The target was a response regulator receiver domain-containing protein from Flavobacterium: MVFYADDDGDDLEVFTDIVSGLGRKVMTFSYGDALISQLKNPPPAAGIIFLDINMPLRSGFDILEEIRAAEHWRDLPVVMLSTSDNPDNVKKCMMLGANFYICKSPNFKKLSQSISRALTINWEVFQPSEKEFFCT

The starting binder was a nanobody (VHH) of 117 residues: DVQLVESGGGVVQPGGSLRLSCVASGYSIRGLLLGWYRQAPGKEREKVAHINPRRITEYADSAKGRFTISRDESKNTVYLQMNSLRPEDTAAYYCRAERLSEDEDYWGQGTLVTVSS

In silico complex, binder last:
């Protein structure tokens, strides 16, 4: 199951359309703590998580940190999906232990390609270099 | 209250080895960015190495190939294995733990490393 947390309802809908179009099941959350609650109470369990950074209550940084602090979720793939291309935000996500960073494109085709790439990578064996971490 | 206590410093001859340890108490190191820094007398504190929660490491150029950072969450400890030590490695070595989501960091009191004949 693909999980996605973002407070922007339009982004949730676009993401759902893309991922469903790729033949994958998706569950969306309007804030980070709803995603955390679902992780604590499977089923469904997450096979990969997408996180927006700017969310109310707790940011995507806070949620990523909590996921990495739990031993049984430490290796769960987490992809950051953000409008920011700020190198400091990218580096911070890498240091917190995210697997990948996608800058949201207003171009639907580019966005679909980036999400598809993240869904097809075998995160059990792939560790991106700093250059490979940021997907544009 | 998070406390970091370094140990393992001492006096060693050039070419020797030391293993530094930093034990955290009051907070789990899981999810934290952990690092080792050093400060020689009269110089600014500089990064030596860091390791993230997924065990991805980064080293200063001066440490690459000689030093190895590691973490053991079961002991709440971060280590620095220092091999092939040189007189210019003489410094106080400090452990740092960073909770990046909150922009919070914690420092140990330091352990002295002296490399001299």
């Amino acid at each position: 199951m693909v999980f996605y947390a973002d407070d922007d309802g339009d982004d949730l809908e676009v993401f759902t359309d893309i991922v469903s179009g790729l033949g994958r099941k998706v569950m969306t959350f309007s804030y980070g703590d709803a995603l955390i609650s679902q992780l604590k109470n499977p089923p469904p369990a997450a096979g990969i998580i997408f996180l927006d950074i700017n969310m109310p209550l707790r940011s995507g940084f806070d949620i990523l940190e909590e996921i990495r602090a739990a031993e049984h979720w430490r290796d769960l793939p987490v992809v950051m999906l953000s409008t920011s291309d700020n190198p400091d935000n990218v580096k911070k996500c890498m240091m917190l232990g995210a697997n990948f960073y996608i800058c949201k494109s207003p171009n639907f085709k580019k966005l679909s390609q980036s999400i598809s790439r993240a869904l097809t990578i075998n995160w059990e064996v792939f560790q991106p270099s700093e250059k490979e971490f940021f997907c544009t | 209250d998070v406390q970091l206590v370094e140990s393992g410093g001492g006096v060693v001859q050039p070419g020797g080895s030391l293993r530094l340890s930093c034990v955290a108490s009051g907070y789990s190191i899981r999810g934290l960015l952990l690092g080792w820094y050093r400060q020689a007398p009269g110089k600014e504190r500089e990064k030596v190495a860091h390791i993230n929660p997924r065990r991805i490491t980064e080293y200063a150029d001066s440490a690459k190939g000689r030093f190895t950072i590691s973490r053991d969450e079961s002991k709440n400890t971060v280590y620095l294995q220092m091999n092939s030590l040189r007189p210019e490695d003489t410094a106080a070595y400090y452990c740092r733990a960073e909770r990046l989501s909150e922009d919070e960091d914690y420092w140990g009191q330091g352990t002295l490393v002296t490399v001299s004949s």

The site comprised target residues F61, D62, E65, R68, A69, K92, M94, M95 and L96 in helices, and A70, E71, R74, D75, G97, A98 and N99 in loops. Numbering runs sequentially along each chain and follows no antibody scheme. All structures and outcomes here were computed, and none was measured.

Each variant carried one or two substitutions in the nanobody and was compared with the template, the best design up to that point. The starting binder was the first template.

## Variant 1: R30W and R54D

The modelled interface after R30W and R54D was much less stable. In the template, R30 in CDR1 lay against target A69 and formed a salt bridge with target E71, while R54 in CDR2 rested on target R68, G97 and N99. The variant could not be placed reliably. Tryptophan cannot form the salt bridge and aspartate offers little packing surface, so either might have been responsible.

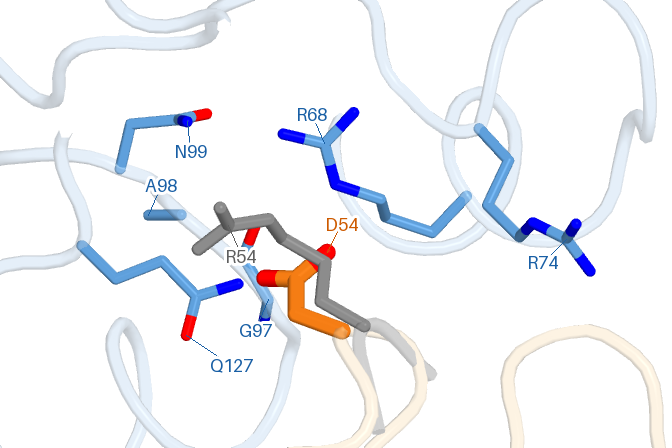
R54D laid onto the template's pose near target R68, G97 and N99, with the old side chain gray, the new one orange and target residues blue. These views use one predicted model apiece and draw its polar contacts as dashes; a bond that most other predictions lack is treated as absent in the text.

## Variant 2: S101G

The complex bearing S101G was predicted to be far looser than with the template. S101 in CDR3 had nestled against target F61, D62 and E65, hydrogen bonding to E65 through both backbone and side chain. With glycine, no dependable binding geometry emerged. Removing the side chain probably cost packing and made the loop more flexible.

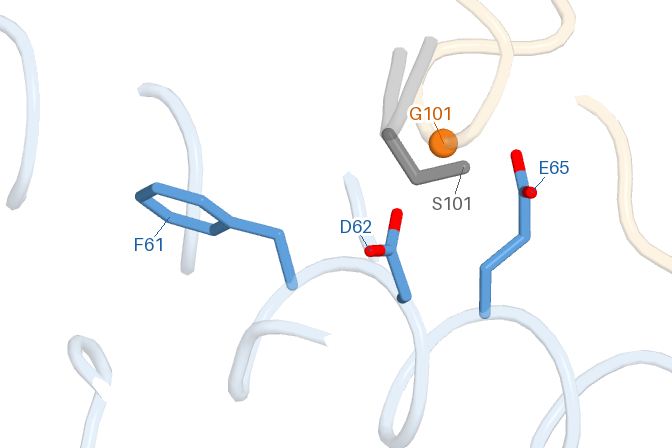
S101G beside target F61, D62 and E65.

## Variant 3: L100E and E102H

Predicted affinity fell sharply following L100E and E102H. In CDR3, L100 had covered target M95 and L96 and made backbone hydrogen bonds to target E65 and K92, while E102 sat near the like-charged target D62. The variant's position was uncertain. Burying glutamate against a hydrophobic patch was a plausible cause, although the histidine was not tested separately.

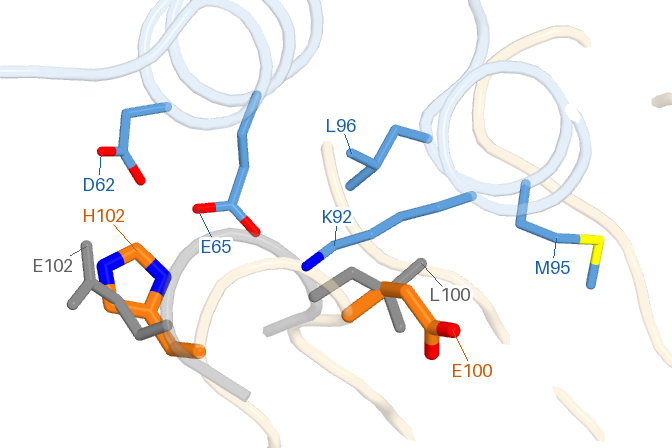
L100E and E102H with target D62, E65, K92, M95 and L96.

## Variant 4: N52T and E58D

With N52T and E58D, binding would probably be severely compromised. In CDR2, N52 had hydrogen bonded to the backbone of target M94 and leaned on M95, whereas T52 only grazed them. E58 had formed a salt bridge with target K91, but D58 made no consistent contact. The binder's L100 also lost its backbone hydrogen bond to target E65. Both substitutions looked conservative, yet each shortened a side chain whose reach may have mattered.

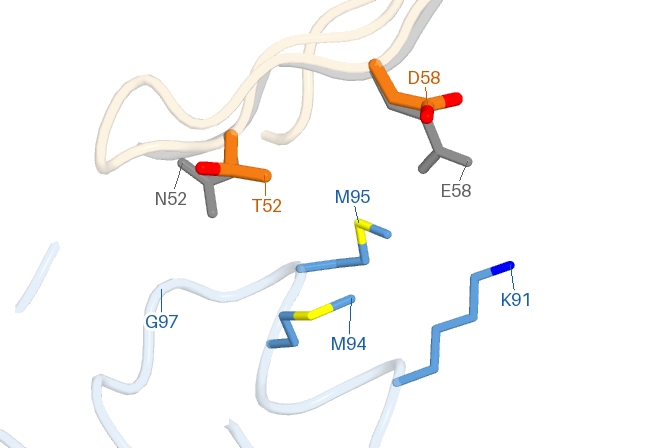
N52T and E58D with target K91, M94 and M95.

## Variant 5: G31A

The interface after G31A was plausibly as stable as before. G31 in CDR1 had hardly reached target E65, R68 and A69, and the added methyl group settled against them. Binder Y27 gained a hydrogen bond to E65, but binder L100 and S101 lost their backbone hydrogen bonds to it, and binder E58 lost its salt bridge with target K91. Gains and losses may have cancelled, and the template was kept.

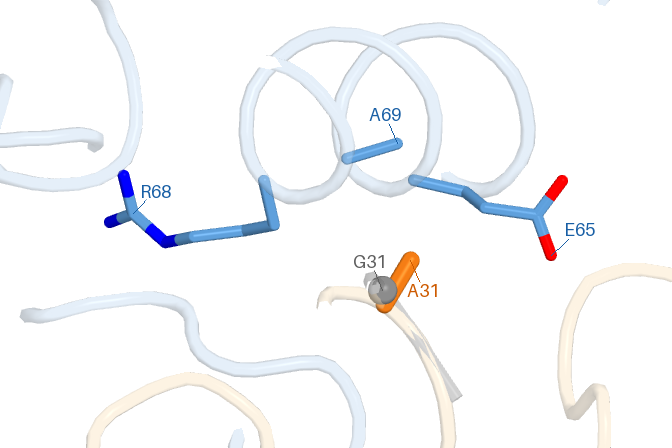
G31A beside target E65, R68 and A69.

## Variant 6: I56N and S101N

The complex bearing I56N and S101N was likely about as tight as with the template. In CDR2, N56 replaced isoleucine's packing against target Q127 with a hydrogen bond. N101 stayed against target F61 and E65, reached L96, and hydrogen bonded to E65, K92 and the F61 backbone. However, binder R99 lost its salt bridge with target E65, and binder L100 lost its backbone hydrogen bonds. The new polar contacts seemed only to replace old ones, and neither substitution was retained.

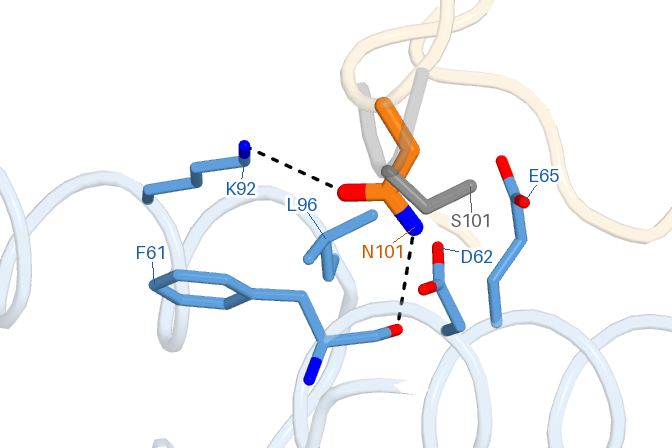
S101N among target F61, D62, E65, K92 and L96.

## Variant 7: P53D

Computed affinity decreased greatly following P53D. P53 in CDR2 had fitted against target R68 and L96, and the aspartate variant yielded no trustworthy model of the complex. A nearby arginine might seem to invite an acid, but this position probably needed proline's compact nonpolar ring, its restraint on the backbone, or both.

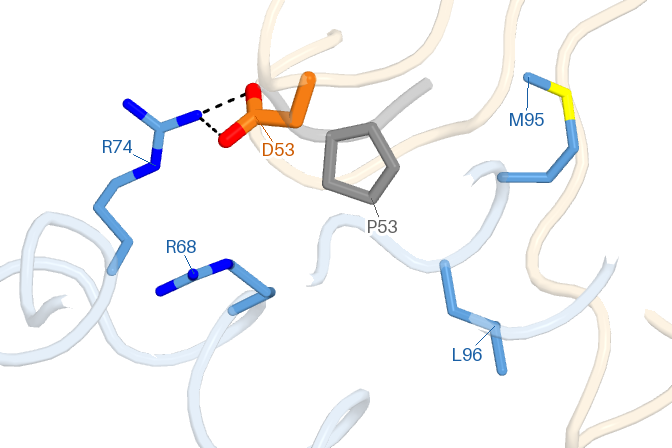
P53D near target R68, R74, M95 and L96.

## Variant 8: G31W and S101H

G31W together with S101H would probably weaken binding drastically. Both put rings where small residues had been: G31 faced target E65, R68 and A69, and S101 was tucked against target F61, D62 and E65. The variant had no well-defined placement. Crowding at either position could have prevented a close approach.

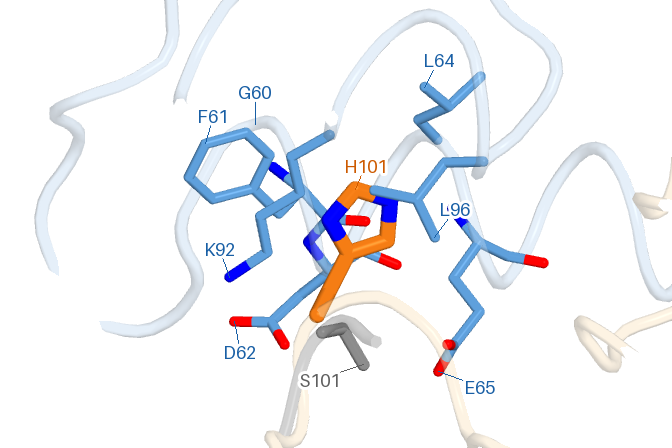
S101H laid onto the template's pose near target F61, D62, E65 and K92.

## Variant 9: R55W and L100F

The interface after R55W and L100F was predicted to be far less stable. W55 in CDR2 removed a positive charge near target R74 but scarcely touched that residue. F100 lay against target F61, D62 and K92, abandoning the M95 and L96 patch that leucine had covered. Binder R99 lost its salt bridge with target E65, and binder S101 its packing against D62 and E65. The larger ring may have displaced CDR3, though the two substitutions were not separated.

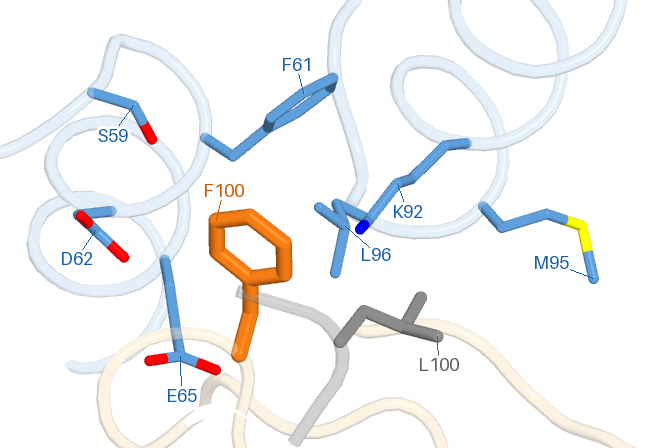
L100F among target F61, D62, K92, M95 and L96.

## Variant 10: N52W

The complex bearing N52W was likely much looser than with the template. N52 had lain against target M95 while hydrogen bonding to the M94 backbone, and with tryptophan the binder could not be positioned with any certainty. Given the earlier result with threonine, the inference was that asparagine's size and amide geometry suited this spot.

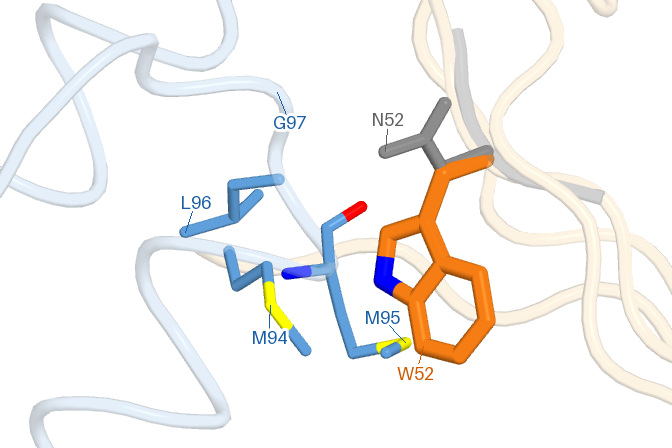
N52W laid onto the template's pose beside target M94, M95, L96 and G97.

## Variant 11: P53F and S101D

Affinity was expected to drop steeply following P53F and S101D. No credible arrangement was found, so only the old contacts offered clues. Phenylalanine may have been too large for proline's place against target R68 and L96, and D101 would have brought a negative charge between target D62 and E65.

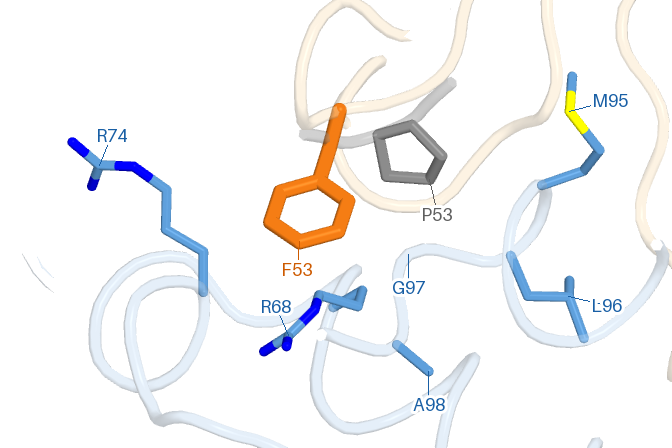
P53F near target R68, M95, L96 and G97.

## Variant 12: R54L and S101A

With R54L and S101A, binding would probably be improved. L54 kept arginine's packing against target R68, G97 and N99 without placing a positive charge beside R68. A101 gave up the hydroxyl's hydrogen bond to target E65 but kept the backbone one, along with the packing against F61, D62 and E65. Relief of repulsion was a reasonable explanation, although neither substitution was tested alone. This variant became the template.

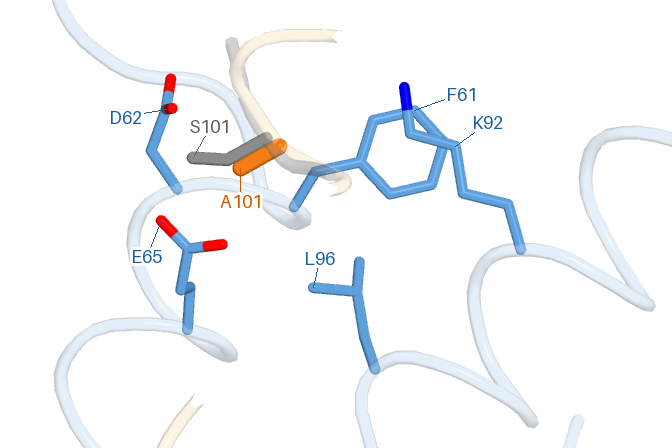
S101A beside target F61, D62 and E65.

## Variant 13: S28T and E102K

The interface after S28T and E102K was plausibly more stable. S28 in CDR1 had made no lasting contact, whereas T28 rested against target A69. E102 had faced target D62 with the same charge, and K102 formed a salt bridge with it. Extra packing and the charge reversal could both have contributed, and both were carried into the new template.

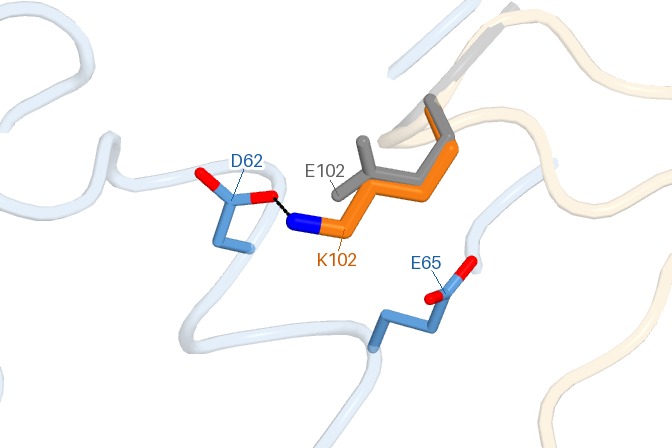
E102K near target D62 and E65.

## Variant 14: L54Y

The complex bearing L54Y was likely looser than with the template. Tyrosine preserved leucine's contacts with target R68, G97 and N99, reached D75, and hydrogen bonded to N99. Elsewhere, binder I56 gained packing against target Q127 and binder A101 lost it against target D62. These mostly added contacts did not explain the decline, and leucine stayed.

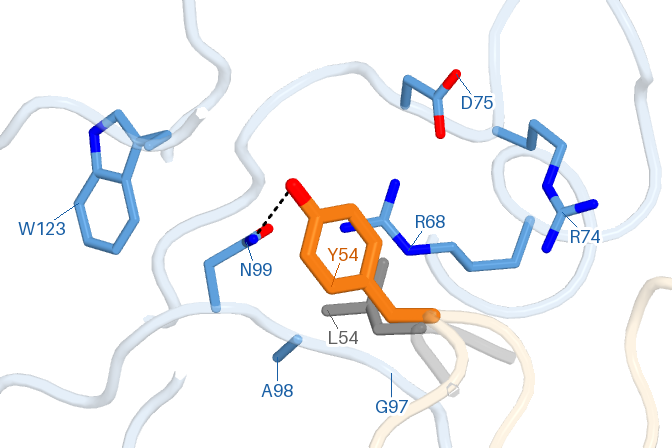
L54Y among target R68, D75, G97 and N99.

## Variant 15: G31Y and R99H

Predicted affinity decreased markedly following G31Y and R99H. G31 had just brushed target E65, R68 and A69, and R99 in CDR3 had formed a salt bridge with E65. The modelled complex was too uncertain to interpret. Tyrosine may have crowded the target helix, and histidine, shorter and mostly uncharged, was unlikely to sustain the salt bridge.

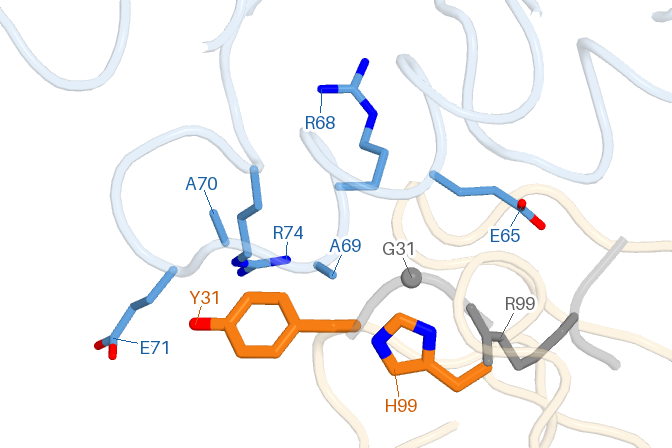
G31Y and R99H near target E65, R68 and A69.

## Variant 16: I56D and A101E

I56D with A101E would probably impair binding badly. In this template, I56 made only glancing contact with target M94, while A101 fitted against target F61, D62 and E65. The variant found no convincing position. A longer, negative side chain beside those acidic residues was the likelier problem, but the aspartate could not be excluded.

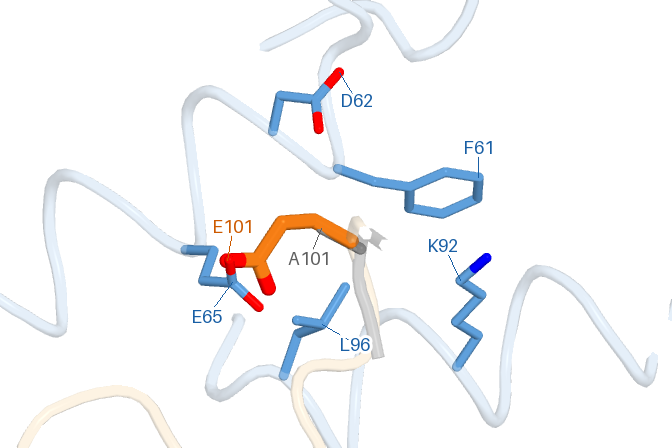
A101E laid onto the template's pose near target F61, D62 and E65.

## Variant 17: R30W and L100K

The computed interface after R30W and L100K was far less stable. R30W again removed the partner of target E71, and L100K put a charge where leucine had covered target M95 and L96, close to the positive K92. How this variant would sit remained unresolved. Either substitution could have sufficed, as neither was tried alone.

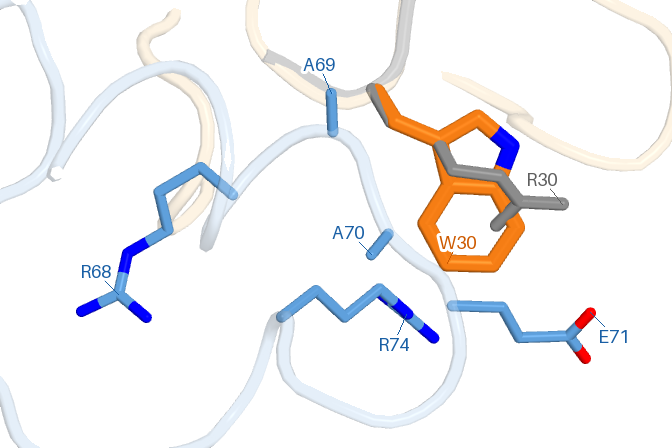
R30W near target A69, E71 and R74.

## Variant 18: G31A

The complex bearing G31A was likely tighter than with the template. Alanine turned glycine's marginal contact into packing against target R68 and A69. Binder Y27 gained a hydrogen bond to target E65, and binder P53 reached target G97. Against this, binder E58 lost its salt bridge with target K91, binder A101 lost its packing against target D62, and framework R71 came near the like-charged target R74.

The same substitution had been neutral in variant 5. Here residue 101 kept its backbone hydrogen bond to target E65, which may partly explain why the outcome depended on the background. G31A was retained.

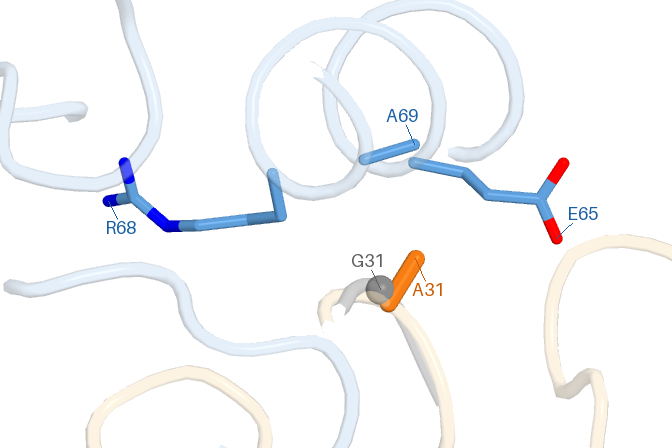
G31A with target E65, R68 and A69.

## The resulting design

Variant 18 was the best design overall, carrying S28T, G31A, R54L, S101A and E102K. Its interface was modelled with confidence, and it was predicted to bind far better than the starting nanobody.

Final sequence: DVQLVESGGGVVQPGGSLRLSCVASGYTIRALLLGWYRQAPGKEREKVAHINPLRITEYADSAKGRFTISRDESKNTVYLQMNSLRPEDTAAYYCRAERLAKDEDYWGQGTLVTVSS

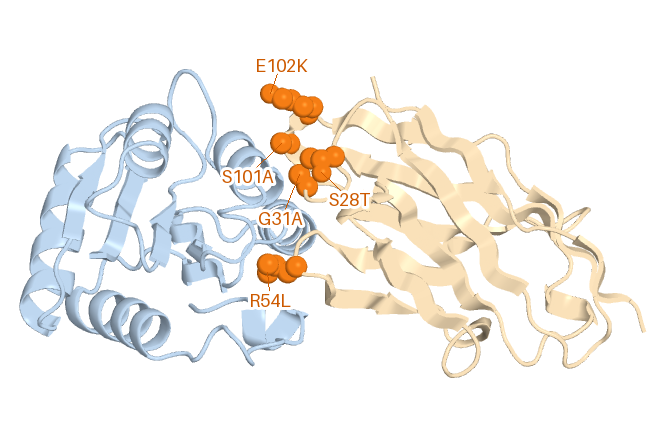
The whole final complex, with the target pale blue, the binder pale orange and side chains that differ from the start as orange spheres.

## What the target wants from a binder

The predictions favored a close, largely nonpolar fit around target M95 and L96, supplied by binder L33, H50, P53 and L100, with binder N52 hydrogen bonding to the target's M94 backbone. Every variant that altered binder position 52, 53 or 100 fared much worse.

Against the target helix running through F61, E65 and A69, they favored small side chains: alanine at binder positions 31 and 101, with threonine at 28. At 101, serine and asparagine also appeared acceptable, but glycine did not. At binder position 54, beside target R68, the preferred residue was leucine, which is neutral and of moderate size.

Around this core, the favored design matched charges, pairing binder R30 with target E71, binder E73 with target R74, binder R99 with target E65, binder K102 with target D62, and binder D103 with target K92.

The predictions argued against aromatic rings at binder positions 31, 52, 53, 100 and 101, against charges facing the hydrophobic patch, and against acids beside target D62 and E65. Many of these warnings came from paired substitutions, so they are less certain than those from S101G, N52W, P53D and L54Y, which were each tested alone.